The target was a Peptidase M15C domain-containing protein from Actinomycetota.

Target sequence: MTTLMLAIFAAVSLQAPPFSHSVSRVTAAQLPYSWHRGCPVSPARLRRVRLTYWGFDGRAHTGALVANEDTVSDLVDVFSRLYAVRFPIRRLRPIDAYGGEDERSLEADNTAAFNCRYVIGPGPRRWSAHAYGSAIDVNPVENPYLESGRVHPRAGRAYLDRGRVRPGMAVRGGLLVRTFAAVGWQWGGRWTGSPDYQHFSATGG

Starting minibinder: MSVAGYEALLRFLGALYNFTQSITEAIEESDSLSEEEKEALEEKLEKIHAAIAKAIFEVFDELEEEKRRERRRRRGR

Co-folded model of the target and the binder:
Amino acid sequence: MTTLMLAIFAAVSLQAPPFSHSVSRVTAAQLPYSWHRGCPVSPARLRRVRLTYWGFDGRAHTGALVANEDTVSDLVDVFSRLYAVRFPIRRLRPIDAYGGEDERSLEADNTAAFNCRYVIGPGPRRWSAHAYGSAIDVNPVENPYLESGRVHPRAGRAYLDRGRVRPGMAVRGGLLVRTFAAVGWQWGGRWTGSPDYQHFSATGG
Amino acid sequence: MSVAGYEALLRFLGALYNFTQSITEAIEESDSLSEEEKEALEEKLEKIHAAIAKAIFEVFDELEEEKRRERRRRRGR
């Protein structure tokens, strides 16, 4: 019987370190792939946030994200609550760790926020909410996005049945979605036609 | 209840939240359940999962209120 053992293991996890975070400024040189001249916000408006998160391996980890100074308190609140309930995050690294390449970050199941890029898809070119430092993609494999009939990342094909709830998933009424809603952020999984289950933004975009 | 008590309760409820997901996997792997039975059970588990998430947020609200009460007691002394 693994059920009781899992509950006991979770109680023993009370010994994990407490949530901690730190916030620092960033320079353009520290954002070599994710920022360039012409982006809608300058590095002076961005912050590097280091914080504790719970991993899928059942251990505490320290990760980092880059975000708009205006969103830092919201994101710290979100990650503090996720850690308090042991919601698993696979990886939390700035997109520059992946050369600024969104697809590499998605394929690694990396949670990432700032990246100076345009919205993916048809229509007029416009800056993504990620380019303003006002959006985050969480556990992209467990929370894929669909675009032109394709699943991104490809490994996310295993997670298309959203009623079959598994660790790390963003689902309606679920813990991740409620946690972002508590700070007033919008979930891309509500988008009709092309849901983006990983995507949360302060602006709705 | 104390701040530490609420934090322990949150860890327990979080474990329960994650546990309901392992039940979903066991249902999917069953050889004795029909596909219709699997879907029906998973629908009920989805509602249970959502109810646990709701309870977690009620506890978050209570924890924040207790933190405010502790701060007020310290300032009032």

All structures here were modeled, so every effect on binding is a prediction rather than a measurement.

The first round put tryptophan in place of the binder's Tyr17 and histidine in place of Ile56, and the design ranked far lower. Tyr17, on the first helix, had rested against the target's Leu175 and hydrogen-bonded to its backbone. Ile56, on the second helix, had met the target's Val85 and Leu175. The variant had no reliable pose, so either the bulkier ring or the more polar histidine could have been responsible. The starting design remained the reference, the best so far and the basis for the next replacement.

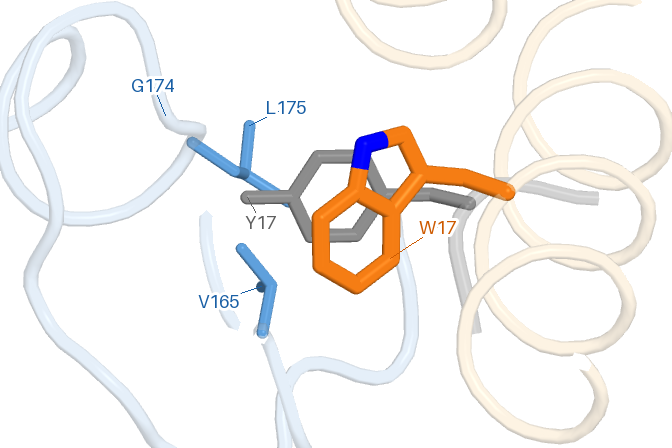
Tryptophan (orange) in place of Tyr17 (gray), laid onto the earlier pose, with target residues Val165, Gly174 and Leu175 in blue. Here and below, any dashes link polar atoms that lie close in one sampled model; the text counts only contacts that most of the models share.

With aspartate in place of Arg11 and glutamine in place of Phe19, predicted affinity decreased sharply. Arg11 had lain against the target's Arg86, so removing that like-charge pairing might have seemed helpful, yet no dependable binding position emerged. Phe19 had no steady target contact and may have supported the binder's own fold, but the two effects could not be separated.

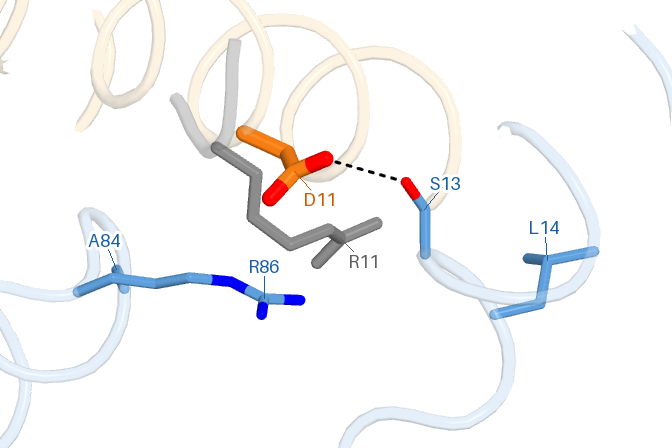
Aspartate in place of Arg11, with the target's Ser13, Leu14, Ala84 and Arg86.

Glutamine in place of Glu25 left the ranking essentially unchanged. The glutamate, on the first helix, had formed salt bridges with the target's Arg164 and Arg166, while glutamine held no lasting contact. Those bridges apparently added little, as often happens when water competes for charged groups. The reference kept Glu25.

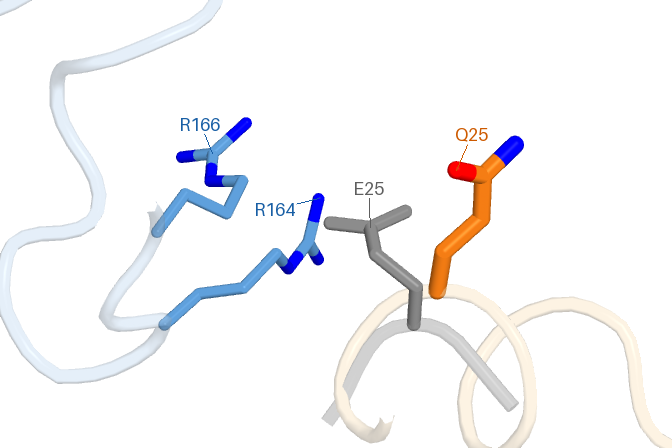
Glutamine in place of Glu25, with the target's Arg164 and Arg166.

Round four tried phenylalanine in place of Tyr17, and the predicted effect was negative. The ring still met the target's Leu175, but without a hydroxyl it could not hydrogen-bond to that residue's backbone. The binder's Ala53 also lost touch with target Gly174. This suggested that tyrosine's polar tip was useful, and Tyr17 stayed.

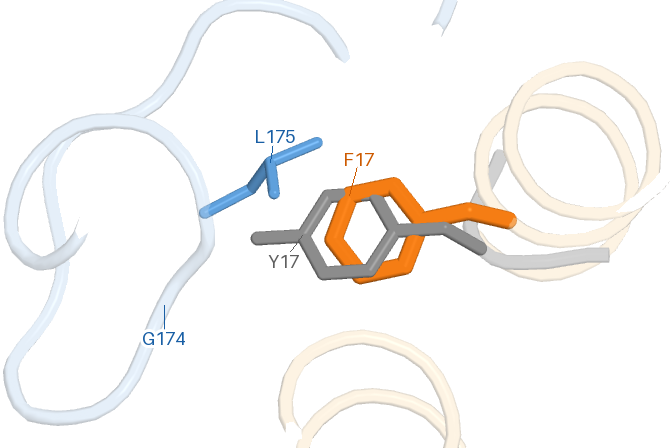
Phenylalanine in place of Tyr17, with the target's Gly174 and Leu175.

Arginine in place of His49, on the second helix, ranked higher and became the new reference. Histidine had sat against the target's Val165, whereas arginine only grazed it, so the local contact did not explain the gain. A small shift in seating may have helped: the binder's Leu10 reached target Ala84, and its Ala53 traded target Gly174 for Arg178.

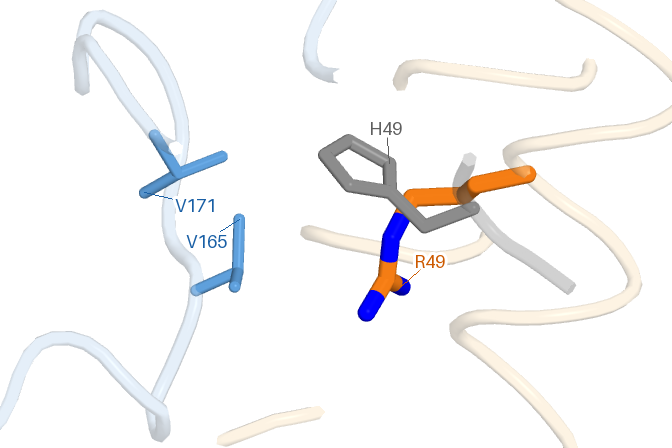
Arginine in place of His49, with the target's Val165 and Val171.

Next came asparagine in place of Phe57, which brought a large decrease in predicted affinity. The phenyl ring had covered Arg178 and Thr179 on a target helix. With asparagine, the binder adopted a different pose, and the new residue hydrogen-bonded to the target's Arg157. A short polar side chain probably could not supply the nonpolar surface that had steadied the original arrangement, and it was not kept.

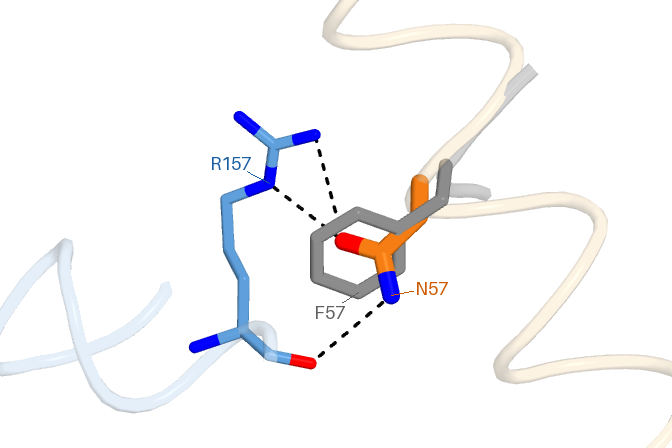
Asparagine in place of Phe57, with the old binder laid onto the new pose and the target's Arg157 shown.

Threonine in place of Gln21 had a positive predicted effect and was carried forward. Both side chains lay against the target loop at Val165, Arg166 and Pro167, so new partners did not account for the result. Threonine is shorter and branches close to the backbone, and it may have fitted the same space while giving up less flexibility.

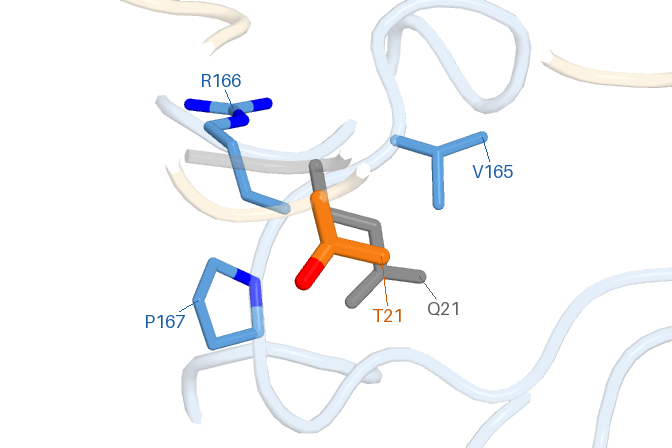
Threonine in place of Gln21, with the target's Val165, Arg166 and Pro167.

In round eight, aspartate in place of Lys54 ranked about level with the reference. Lysine had made no consistent contact from its position on the second helix, while aspartate formed a salt bridge with the target's Arg178. The cost of pulling water away from both charges may have offset their attraction. Lys54 was retained.

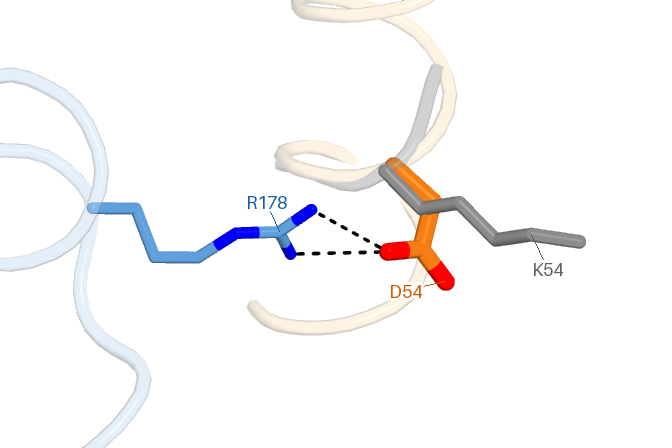
Aspartate in place of Lys54, with the target's Arg178.

Histidine in place of Glu42 arrived together with methionine in place of Phe57, and predicted affinity increased. Glu42 had only brushed the target's Gly163, whereas histidine settled against Arg164. Methionine preserved the contacts with target Arg178 and Thr179, plausibly because it is flexible and, unlike asparagine, nonpolar. The binder's Asn18 also gained a hydrogen bond to the backbone of target Val85, and its Ala53 moved from target Arg178 to Leu175. Both replacements entered the reference, though neither could be credited alone.

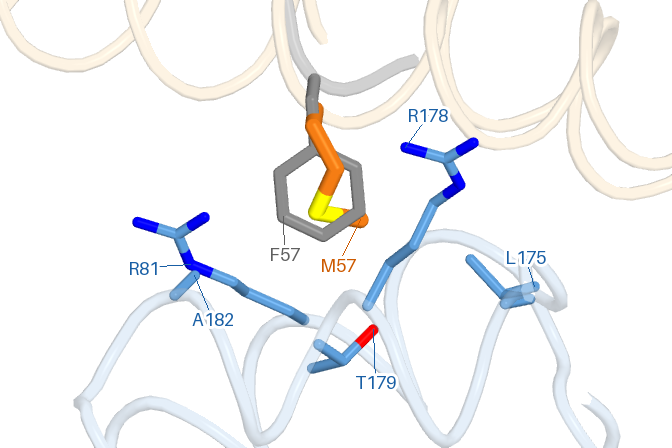
Methionine in place of Phe57, with the target's Arg81, Leu175, Arg178, Thr179 and Ala182.

For methionine in place of Ala50 plus serine in place of Phe60, the predicted effect was strongly negative. Phe60 had spread across the target's Arg81, Ala84 and Val85, while Ala50 had just reached target Gly173 and Arg178. The variant could not be placed with confidence and was dropped. Losing the large ring was a plausible cause, although crowding by methionine could also have contributed.

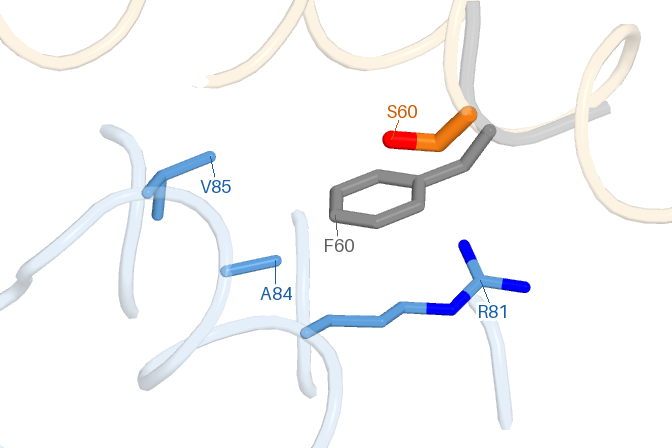
Serine in place of Phe60, laid onto the earlier pose, with the target's Arg81, Ala84 and Val85.

Arginine in place of Thr21 ranked far lower. It kept the contacts with target Val165, Arg166 and Pro167 and even added hydrogen bonds to the target backbone at Arg166 and Met169, but the binder's Leu10 came away from target Val85. A long, positive side chain beside an arginine-rich loop may have disturbed the seating of the helix. Threonine stayed.

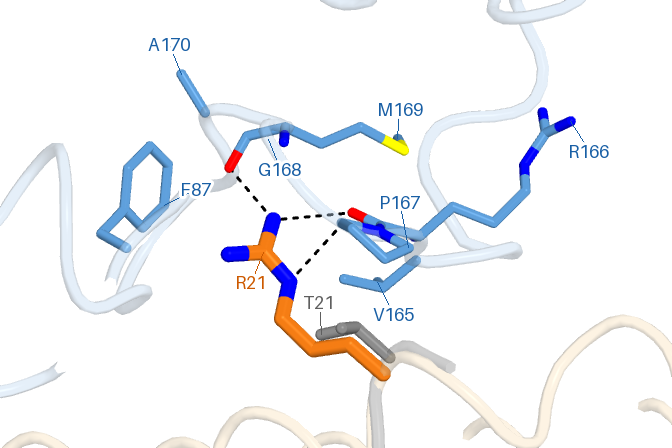
Arginine in place of Thr21, with the target's Phe87 and its stretch from Val165 to Ala170.

Round twelve put leucine in place of Thr24, and predicted affinity decreased. Threonine had nestled against the target's Arg164 and Arg166 and hydrogen-bonded to the backbone of Val165. Leucine, which has no hydroxyl, only skimmed that valine. The binder's Thr21 and His42 also lost their respective contacts with target Val165 and Arg164. A small polar residue seemed to hold this loop closer, and the reference kept it.

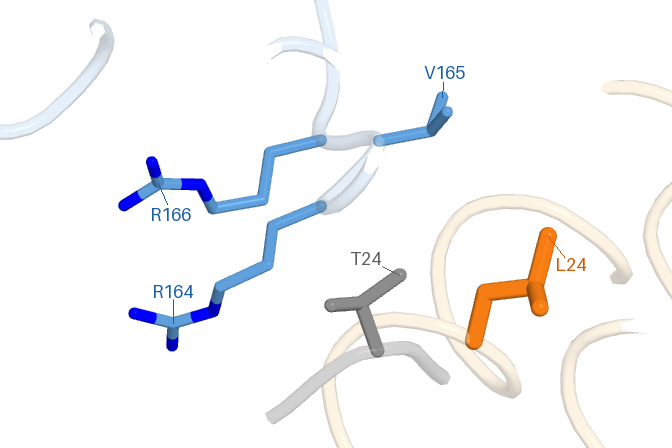
Leucine in place of Thr24, with the target's Arg164, Val165 and Arg166.

Serine in place of Ala50 had a neutral predicted effect and was not adopted. Alanine had lightly touched the target's Gly173 and Arg178, and serine made a hydrogen bond to the latter. As with aspartate at binder position 54, a new polar link to this arginine brought no evident benefit.

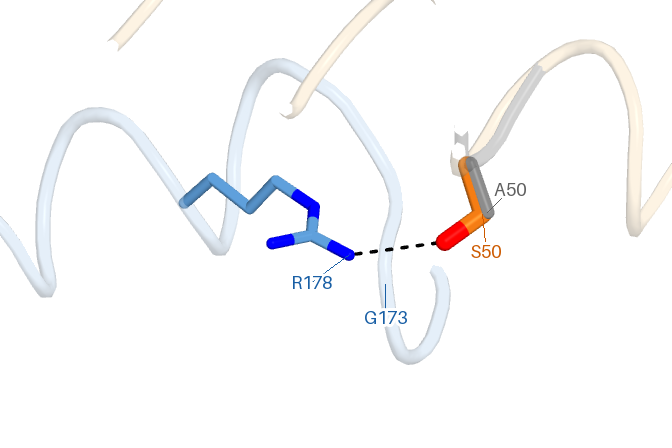
Serine in place of Ala50, with the target's Gly173 and Arg178.

A design with methionine in place of Leu10 and arginine in place of Asn18 ranked much lower. Leucine had sat against target Val85, which methionine scarcely reached. Asparagine had hydrogen-bonded to the target backbone at Val85 and Arg86, whereas arginine kept only the Val85 bond and brought its positive charge close to Arg86. Elsewhere, the binder's Phe60 lost target Val85 and gained Ser80. Looser packing or repulsion may have outweighed two seemingly helpful shifts: binder Asp61 formed a salt bridge with target Arg81, and the charge of binder Arg11 moved away from Arg86. Neither replacement was kept.

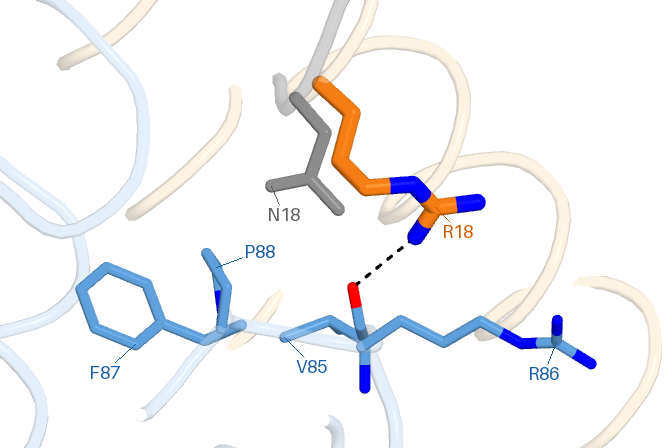
Arginine in place of Asn18, with the target's Val85, Arg86, Phe87 and Pro88.

With tyrosine in place of the binder's Phe12, predicted affinity held steady. Neither ring engaged the target consistently, so the added hydroxyl presumably had little to act on. The reference stayed as it was.

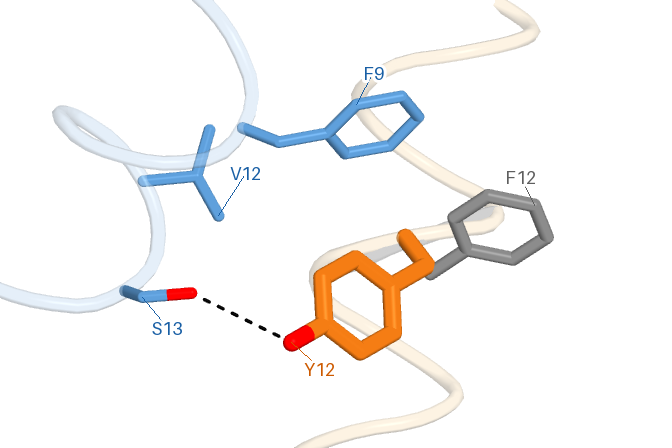
Tyrosine in place of Phe12, with the target's Phe9, Val12 and Ser13.

Round sixteen tested methionine in place of Thr21, with a negative predicted effect. Methionine met the same target residues, Val165, Arg166 and Pro167, and the binder's Phe12 picked up target Val12. However, binder Asn18 lost its hydrogen bond to target Val85, and binder Thr24 parted from Arg166. Threonine was retained, having outranked glutamine, arginine and methionine, which suggested that long side chains fitted poorly here whatever their polarity.

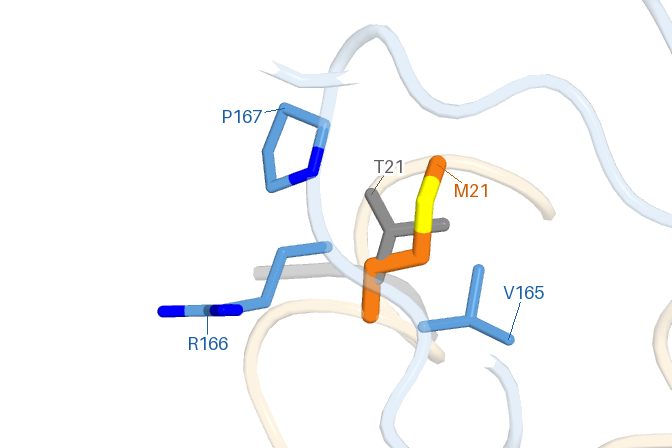
Methionine in place of Thr21, with the target's Val165, Arg166 and Pro167.

Isoleucine in place of Leu10 ranked about the same. Leucine had leaned on the target's Val85, and its isomer leaned on neighboring Ala84 instead. One small hydrophobic contact seemed as good as the other, and leucine remained.

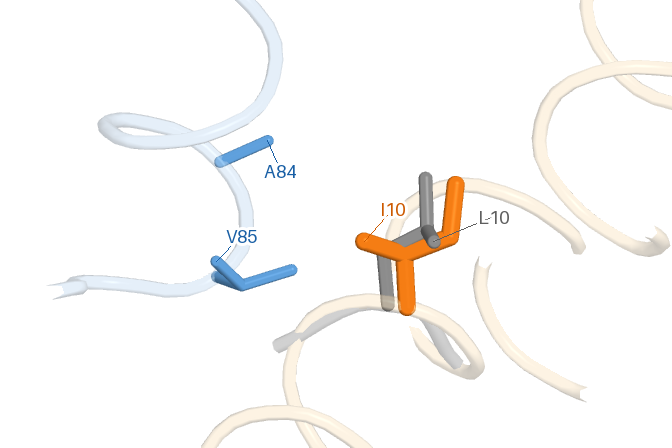
Isoleucine in place of Leu10, with the target's Ala84 and Val85.

Tyrosine in place of Arg11 made no appreciable difference to predicted affinity. It stayed against the target's Arg86 without the like charge and reached target Phe9, Val12 and Ser13, while the binder's Phe12 also met Phe9. The broader contact did not explain the flat result, though this segment near the target's N-terminus may have been too mobile to offer much. Tyrosine was not carried forward.

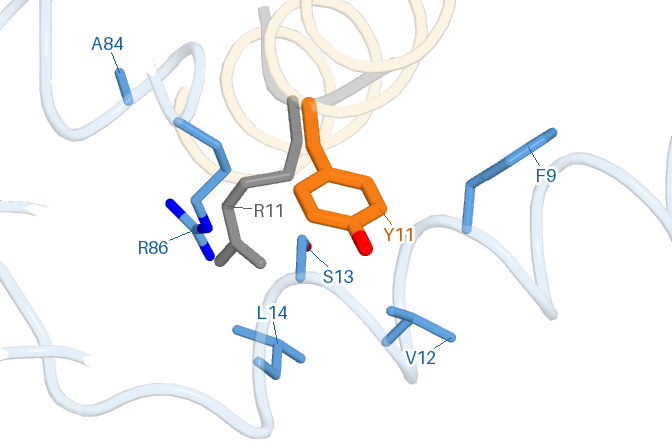
Tyrosine in place of Arg11, with the target's Phe9, Val12, Ser13, Leu14, Ala84 and Arg86.

The best design overall was the reference from round nine, which ranked far higher than the start and had a confidently predicted interface. It carried threonine in place of Gln21, histidine in place of Glu42, arginine in place of His49 and methionine in place of Phe57.

Final minibinder: MSVAGYEALLRFLGALYNFTTSITEAIEESDSLSEEEKEALHEKLEKIRAAIAKAIMEVFDELEEEKRRERRRRRGR

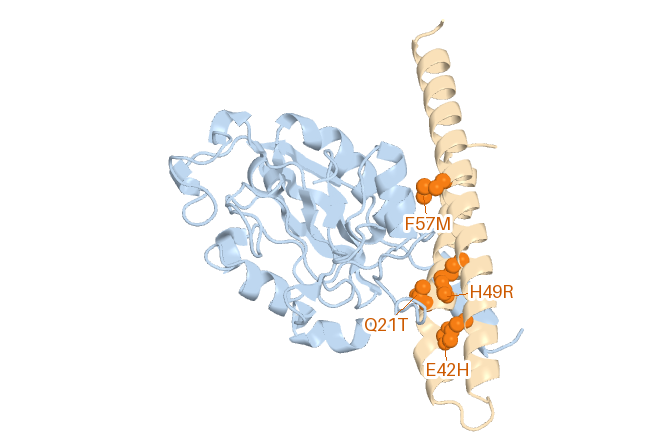
The final complex, with the target in pale blue, the binder in pale orange and the side chains that differ from the start as orange spheres.

The predictions favored a binder that covered the target's helical surface around Val85, Leu175 and Thr179 with nonpolar side chains, here Leu10, Ala53, Ile56, Met57 and Phe60. Binder position 10 accepted leucine or isoleucine, and position 57 accommodated phenylalanine or methionine. Beside this patch, Tyr17 and Asn18 hydrogen-bonded to the target backbone, with the clearest evidence supporting the tyrosine hydroxyl. Along the target loop from Arg164 to Pro167, the preference was for compact threonines at binder positions 21 and 24, with arginine at 49 and histidine at 42, the latter tested only alongside Met57.

The predictions disfavored long side chains at binder position 21, leucine at 24, phenylalanine at 17 and asparagine at 57. Paired replacements also cast doubt on polar residues at 56 and 60 and on arginine at 18. Extra polar links to the target's Arg178 and added contact near its N-terminus earned no predicted gain.